User: The target is a bacterial BsuBI/PstI restriction endonuclease domain-containing protein.

Target sequence: MVSIHLAKRRCIRLPRNDGNFLLKAVLEEFCPRFVPDGVVVYIGDGGKKFRHFDAAYLRNLGVAVEEHGKMPDVVAHFTDKNWLVLIEAVTSHGPVNPKRLTELKALFASSKAGLVFVTAFLNRRGLLKYLADIAWETEVWVADAPDHMIHFNAKRFLGPY

Starting binder: RLIIIDVEAYQDEETGEIRFKVSIKGKELKGVTLEELLEIFDEIFKKTSNSEEEIDAIFDSFKKHLKEQ

The two are predicted to dock like this:
Amino acid sequence: MVSIHLAKRRCIRLPRNDGNFLLKAVLEEFCPRFVPDGVVVYIGDGGKKFRHFDAAYLRNLGVAVEEHGKMPDVVAHFTDKNWLVLIEAVTSHGPVNPKRLTELKALFASSKAGLVFVTAFLNRRGLLKYLADIAWETEVWVADAPDHMIHFNAKRFLGPY
Amino acid sequence: RLIIIDVEAYQDEETGEIRFKVSIKGKELKGVTLEELLEIFDEIFKKTSNSEEEIDAIFDSFKKHLKEQ
Repeated sequence: MVSIHLAKRRCIRLPRNDGNFLLKAVLEEFCPRFVPDGVVVYIGDGGKKFRHFDAAYLRNLGVAVEEHGKMPDVVAHFTDKNWLVLIEAVTSHGPVNPKRLTELKALFASSKAGLVFVTAFLNRRGLLKYLADIAWETEVWVADAPDHMIHFNAKRFLGPY
Repeated sequence: RLIIIDVEAYQDEETGEIRFKVSIKGKELKGVTLEELLEIFDEIFKKTSNSEEEIDAIFDSFKKHLKEQ
């Protein structure tokens, strides 16, 4: 079993596999670093259900979840900046590629919070495999180097940004 | 200590090809091809963290390599 420690001393225990190791890293390493004092409002189960979902919290930000199979793996609210940080863990879903970015923007279209899109990998091998697929104006995080974040910035002549 | 790696795509005025600019804390590499970008990331992400001196060495190594191309 993998133990995942959330804010306020909550603990979730999950089977040992790469998806759950990466989920653990996102919640215990990424969120404290890049979403400090944030609120985790959604955790998917990698399928059509969820492990954690604060429906009232998301509805207050203008987001109504109707299809859990289309949700990102983790949603965290960065309260200081009023951002919803949408995180795909690349063992249960593919990266935030251009098609997925469009889908997530549609799912969160009514959000009162700004949207930040993150692709998370366990290690650099995942990053190198999918690098060309990653959508611009999104972020990439590699759990093996938890202090680093890659911002993919687009120039206007390649498209609007 | 958090490190933000900025990657920007642009069209090279001389060749017309897509190239990348990679920036960390005011240091940058320009004219980077996709293959070179993969090599830079392979080097950066070999370690769990990098000091400022390590980033400088990585950038210096790739600047020399780019000039030789």

Model: Every structure and binding change here is a computational prediction, not an observation.

User: In the model, does Val7→Pro/Glu8→Asp/Phe41→Tyr in the binder tighten or loosen the complex?

Model: It loosens the modelled complex greatly, and the pose shifts. In the binder's first strand, Val7 forms backbone hydrogen bonds with target His151 and Asn153; proline, lacking an amide hydrogen, keeps only the first. Asp8 loses the salt bridge to target Lys155, and helix residue 41 leaves target Leu127, Leu131 and Ile150.

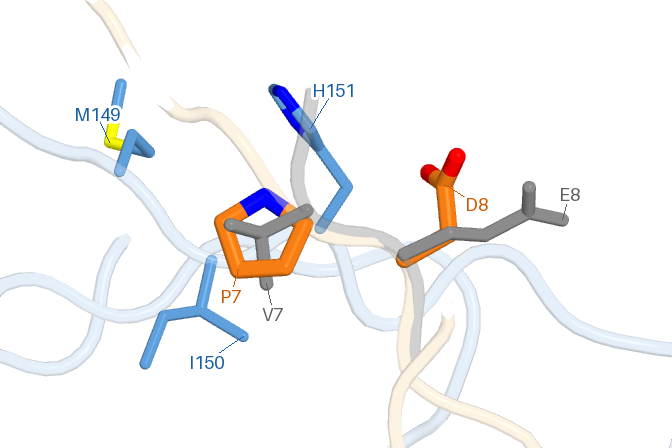
Val7→Pro/Glu8→Asp near target Met149, Ile150 and His151, with the old binder overlaid on the new pose (old side chains gray, new orange, target residues blue). In every panel, a dashed line is a polar contact in that particular model; the discussion ignores those that don't recur across predictions.

User: Would Leu2→Phe/Ile3→Phe be a step backward?

Model: Yes, predicted binding worsens. Phe3 preserves the backbone bonds to target Asp147 and Met149, but Phe2, in the opening loop, loses leucine's contact with target Arg33. The rings may fit less well here.

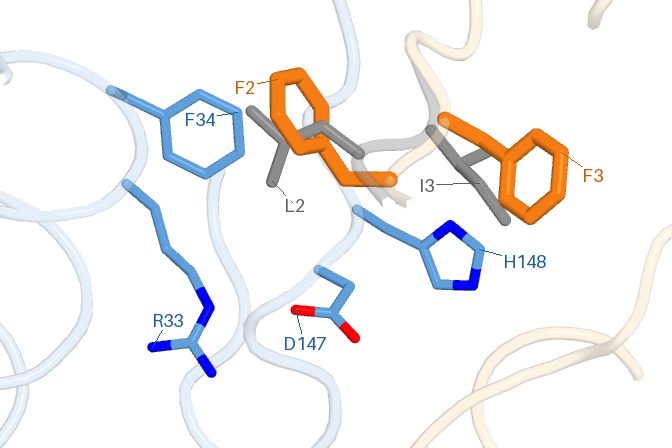
Leu2→Phe/Ile3→Phe beside target Arg33, Phe34, Asp147 and His148.

User: Does Leu2→Tyr/Glu8→Val/Ala9→Tyr favour binding or disfavour it?

Model: The prediction strongly disfavours it. Valine cannot form the salt bridge to target Lys155, and tyrosine is much bulkier than the alanine beside target Trp136. However, the variant has no reliable placement, so its contacts cannot explain the result.

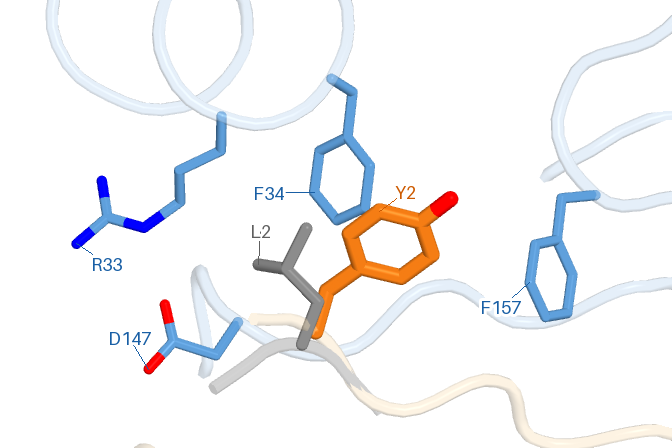
Leu2→Tyr with target Arg33, Phe34, Asp147 and Phe157.

User: Does Arg1→Lys/Ile3→Glu/Phe41→Leu weaken the interaction?

Model: Yes, it weakens the modelled interaction. Lys1 stays peripheral, and Glu3 adds a hydrogen bond to target His148 while binder Asn50 loses its own. Leu41 reaches target Ile150 but no longer Leu127 or Leu131, probably leaving that hydrophobic patch underfilled.

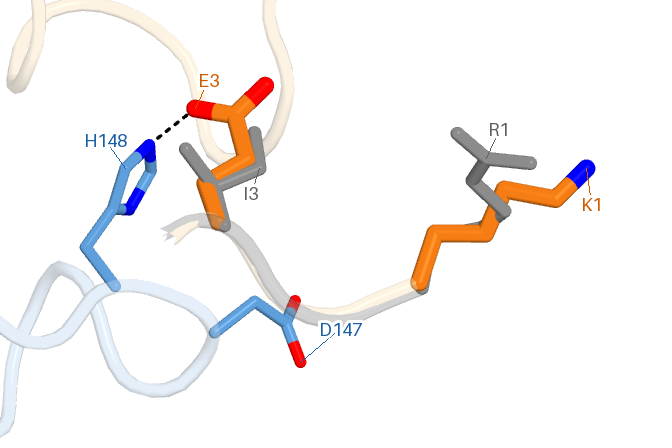
Arg1→Lys/Ile3→Glu near target Asp147 and His148.

User: Give a verdict on Val7→Gln/Ile44→Ser: tighter, looser or the same?

Model: Looser, by prediction. Gln7 retains the backbone bonds, but it and binder Phe20 both lose contact with target Trp136. Ser44, in the helix, gains hydrogen bonds to target His148, which apparently do not make up for the lost nonpolar packing.

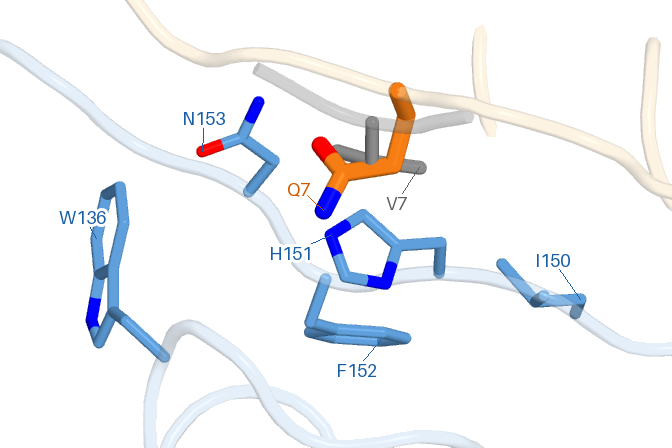
Val7→Gln among target Trp136, Ile150, His151, Phe152 and Asn153.

User: Following Tyr10→His/Leu34→Ser, how does the binder compare with the working design?

Model: It is expected to bind worse. His10 finds a new contact with target Tyr161, but Ser34 gives up a light touch on target Ala132, and binder Leu37 leaves target Leu131. A polar residue may undermine this hydrophobic end of the helix.

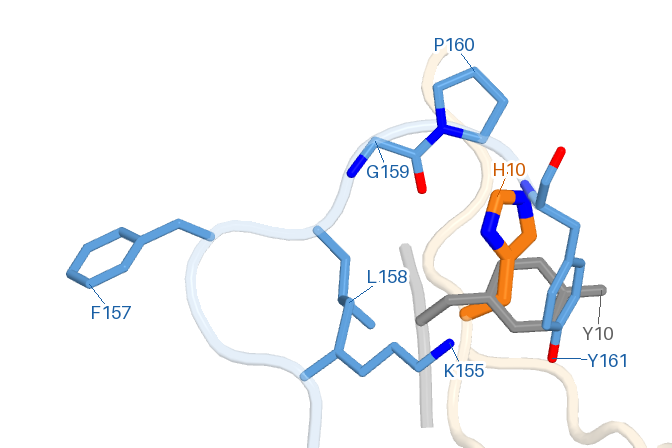
Tyr10→His near target Lys155, Phe157, Pro160 and Tyr161.

User: Does Ile3→Val/Ser49→Thr/Asn50→Gln tighten or loosen the complex?

Model: It loosens the computed complex. Val3 keeps isoleucine's contacts. In the loop after the helix, Thr49 drifts off the target and Gln50 loses asparagine's hydrogen bond to target His148, perhaps because it is too long. The starting binder remains the working design.

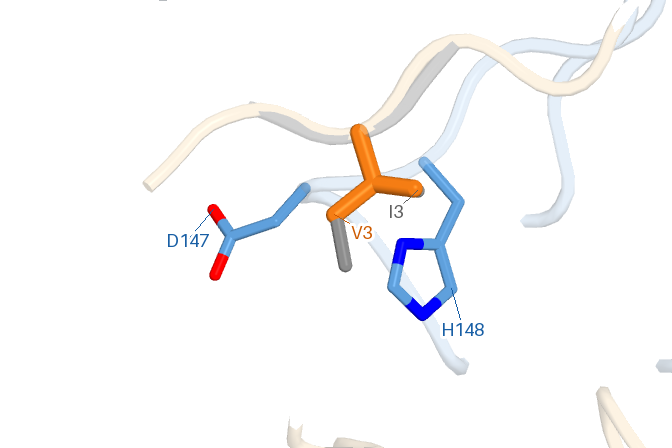
Ile3→Val beside target Asp147 and His148.

User: Would Ile4→His/Ser49→Gln be a step backward?

Model: No, a predicted step forward, and this becomes the working design. Ile4 only grazes target Phe34 and Met149, whereas His4 rests against target Phe34, His151 and Phe157 and hydrogen-bonds to His151. A polar ring plausibly suits this aromatic cluster. Gln49 stays marginal, so the contacts point toward His4, though the mutations are not separated.

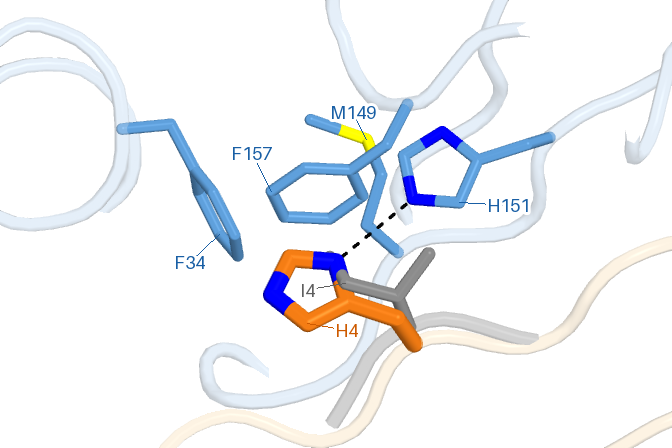
Ile4→His among target Phe34, Met149, His151 and Phe157.

User: Does Asp6→Glu/Ala9→Gly favour binding or disfavour it?

Model: It disfavours modelled binding heavily. The longer Glu6 leans against target His151, while Gly9 loses most of alanine's contact with target Trp136. Farther off, binder Asp42 and Thr48 leave target Leu128 and Asp144, respectively.

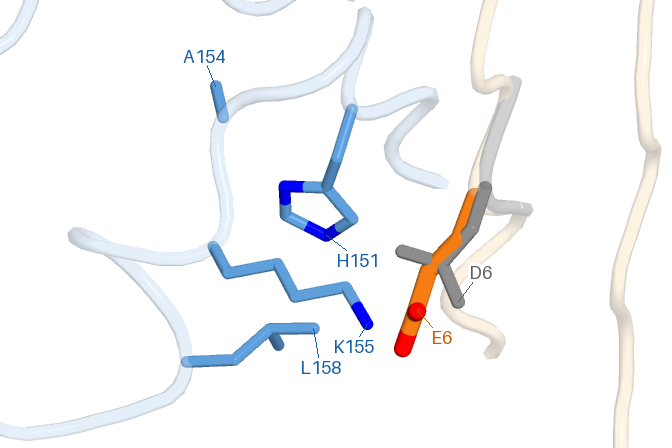
Asp6→Glu near target His151, Ala154, Lys155 and Leu158.

User: Does Asp6→Glu/Lys46→Ala weaken the interaction?

Model: Yes, the predicted interaction is far weaker. Helix position 46 hardly reaches target Arg124 before or after, and Glu6 again meets target His151. Two large losses sharing Glu6 make it the suspect, possibly through crowding where binder His4 bonds, though the contacts do not establish that.

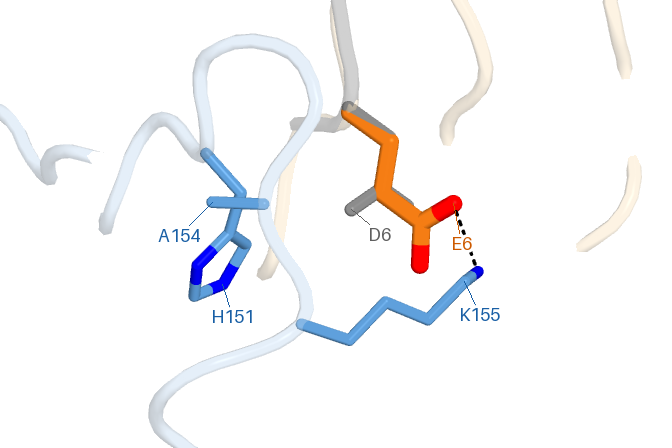
Asp6→Glu beside target His151, Ala154 and Lys155.

User: What is the verdict on Ala9→Leu/Phe41→Gln?

Model: Much looser in the model. Leu9 still touches target Trp136, but binder Val7 no longer does. Gln41 trades target Leu127, Leu131 and Ile150 for hydrogen bonds to Arg124 and His148. These seem a poor substitute for burying a hydrophobic ring.

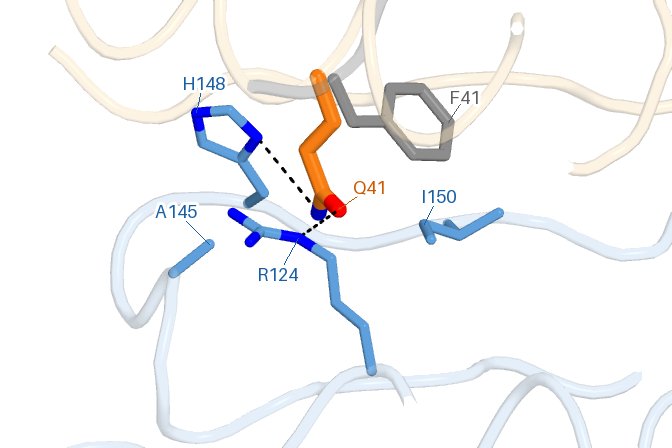
Phe41→Gln near target Arg124, Ala145, His148 and Ile150, with the old binder overlaid on the new pose.

User: Following Leu38→Met/Phe41→Tyr, how does the binder compare with the working design?

Model: It is predicted to bind much worse. Met38 keeps target Leu128 and Leu131 and adds Leu127, but Tyr41 retains only Ile150 of phenylalanine's three partners. The added hydroxyl may be hard to accommodate in such a nonpolar patch.

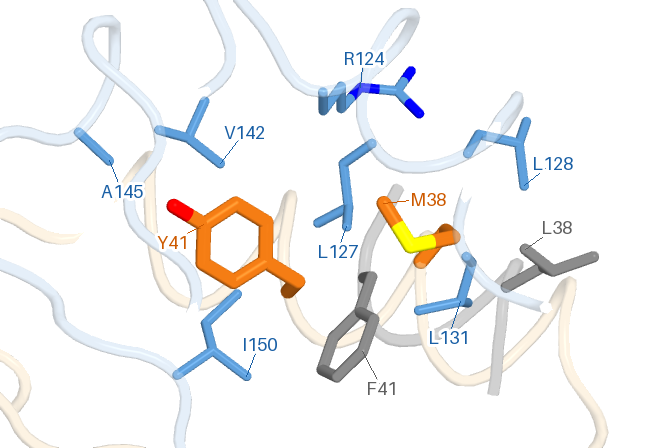
Leu38→Met/Phe41→Tyr among target Leu127, Leu128, Leu131 and Ile150.

User: Does Ile3→Tyr/His4→Ile/Phe41→Leu tighten or loosen the complex?

Model: It loosens the modelled complex considerably. Tyr3 adds packing against target Asp147, but returning to Ile4 removes the hydrogen bond to target His151 and the contacts with Phe34 and Phe157. Leu41 again misses target Leu127 and Leu131, so two patches likely suffer together.

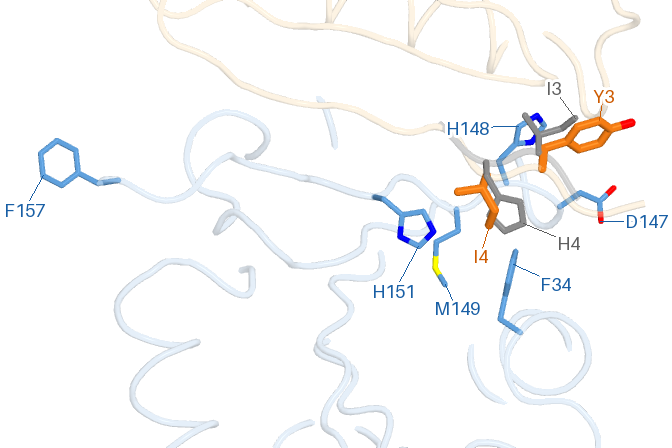
Ile3→Tyr/His4→Ile near target Phe34, Asp147, His148, His151 and Phe157.

User: Would Arg1→His/Leu2→Asn/Gln49→Leu be a step backward?

Model: Yes, predicted binding worsens sharply. His1 remains peripheral, Asn2 gains a hydrogen bond to the backbone of target Arg33 but leaves Asp147, and Leu49 settles against target His148. Position 2 may prefer a nonpolar residue, but these modest changes do not explain so large a drop.

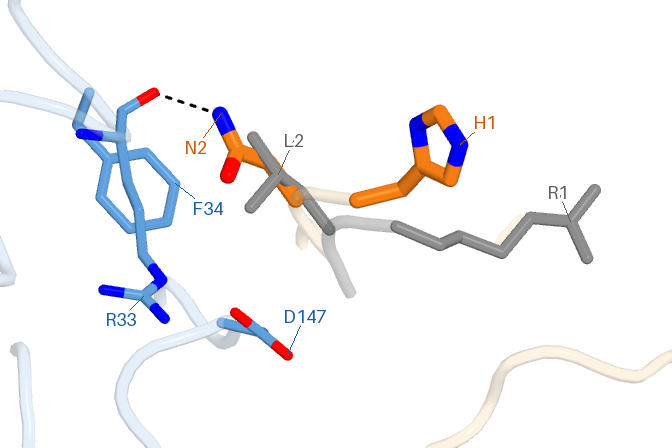
Arg1→His/Leu2→Asn beside target Arg33, Phe34 and Asp147.

User: Does Ala9→Gly/Leu38→Arg/Phe45→Leu favour binding or disfavour it?

Model: The prediction favours it, and it becomes the working design. Arg38 keeps leucine's contacts with target Leu128 and Leu131 and adds a hydrogen bond to the Leu128 backbone, a good use of its long stem and polar tip. The smaller Leu45 retains target Arg124, Ala145 and His148 but gives up Leu127, Val142 and Ile150.

Binder Ile5, Val7 and Leu34 gain contacts with target His148, Phe152 and Leu131, respectively, suggesting a snugger overall fit. No mutation can be credited alone. Gly9 again only skims target Trp136, which strengthens the suspicion that Glu6 caused the earlier loss.

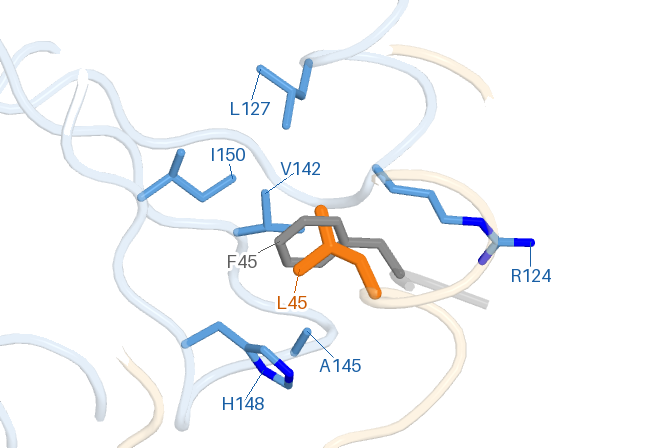
Phe45→Leu among target Arg124, Leu127, Val142, Ala145, His148 and Ile150.

User: Does Ile3→Ala/Ile5→Gly/Glu8→Asn weaken the interaction?

Model: Yes, it greatly weakens the computed interaction. Ala3 and Gly5 keep their backbone bonds, and position 8 is marginal before and after. Gly5, however, loses isoleucine's packing with target His148 and Ile150, and binder Phe41 leaves target Leu127. Glycine probably leaves a cavity and makes the strand floppier.

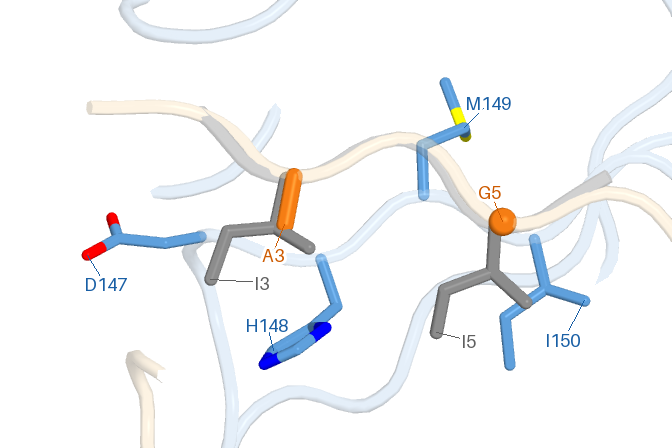
Ile3→Ala/Ile5→Gly along target Asp147, His148, Met149 and Ile150.

User: Which design is best overall?

Model: The one carrying Ile4→His/Ala9→Gly/Leu38→Arg/Phe45→Leu/Ser49→Gln. It is predicted to bind far better than the starting binder, with a confidently modelled interface.

Final binder: RLIHIDVEGYQDEETGEIRFKVSIKGKELKGVTLEELREIFDEILKKTQNSEEEIDAIFDSFKKHLKEQ

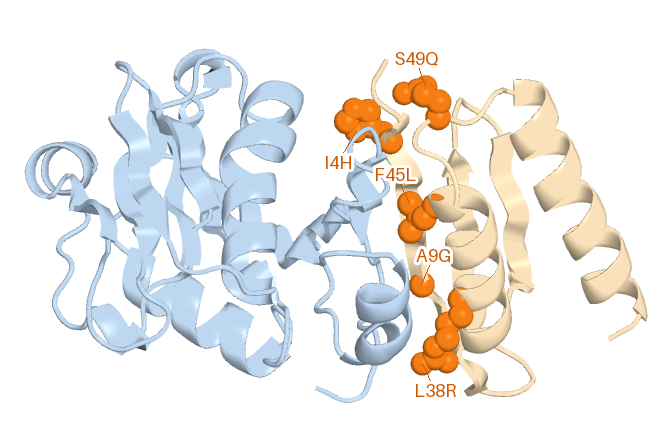
The whole final complex, with the target pale blue, the binder pale orange and side chains that differ from the start as orange spheres.

User: What does this target want from a binder?

Model: The predictions favour a strand whose positions 3, 5 and 7 make backbone hydrogen bonds along target Asp147 to Asn153. Side chains matter too: isoleucines at binder positions 3 and 5 cover target His148 and Ile150, and Val7 meets target Trp136 and Phe152. Binder Leu2 sits against target Arg33 and Phe34, while His4 supplies a hydrogen-bonding ring for target His151.

On the helix, they favour Phe41 against target Leu127, Leu131 and Ile150, supported by nonpolar Leu34, Leu37 and Leu45. Polar groups suit the rim: binder Arg38 bonds to the backbone of target Leu128, Asp42 pairs with target Arg124, and Gln49 and Asn50 bond to target Asp147 and His148.

Since mutations always come in groups, the cautions are inferences. The predictions argue against replacing binder Phe41, Leu2 or Ile3, against glutamate at 6, glycine at 5 or proline at 7, and against trading hydrophobic packing for extra hydrogen bonds.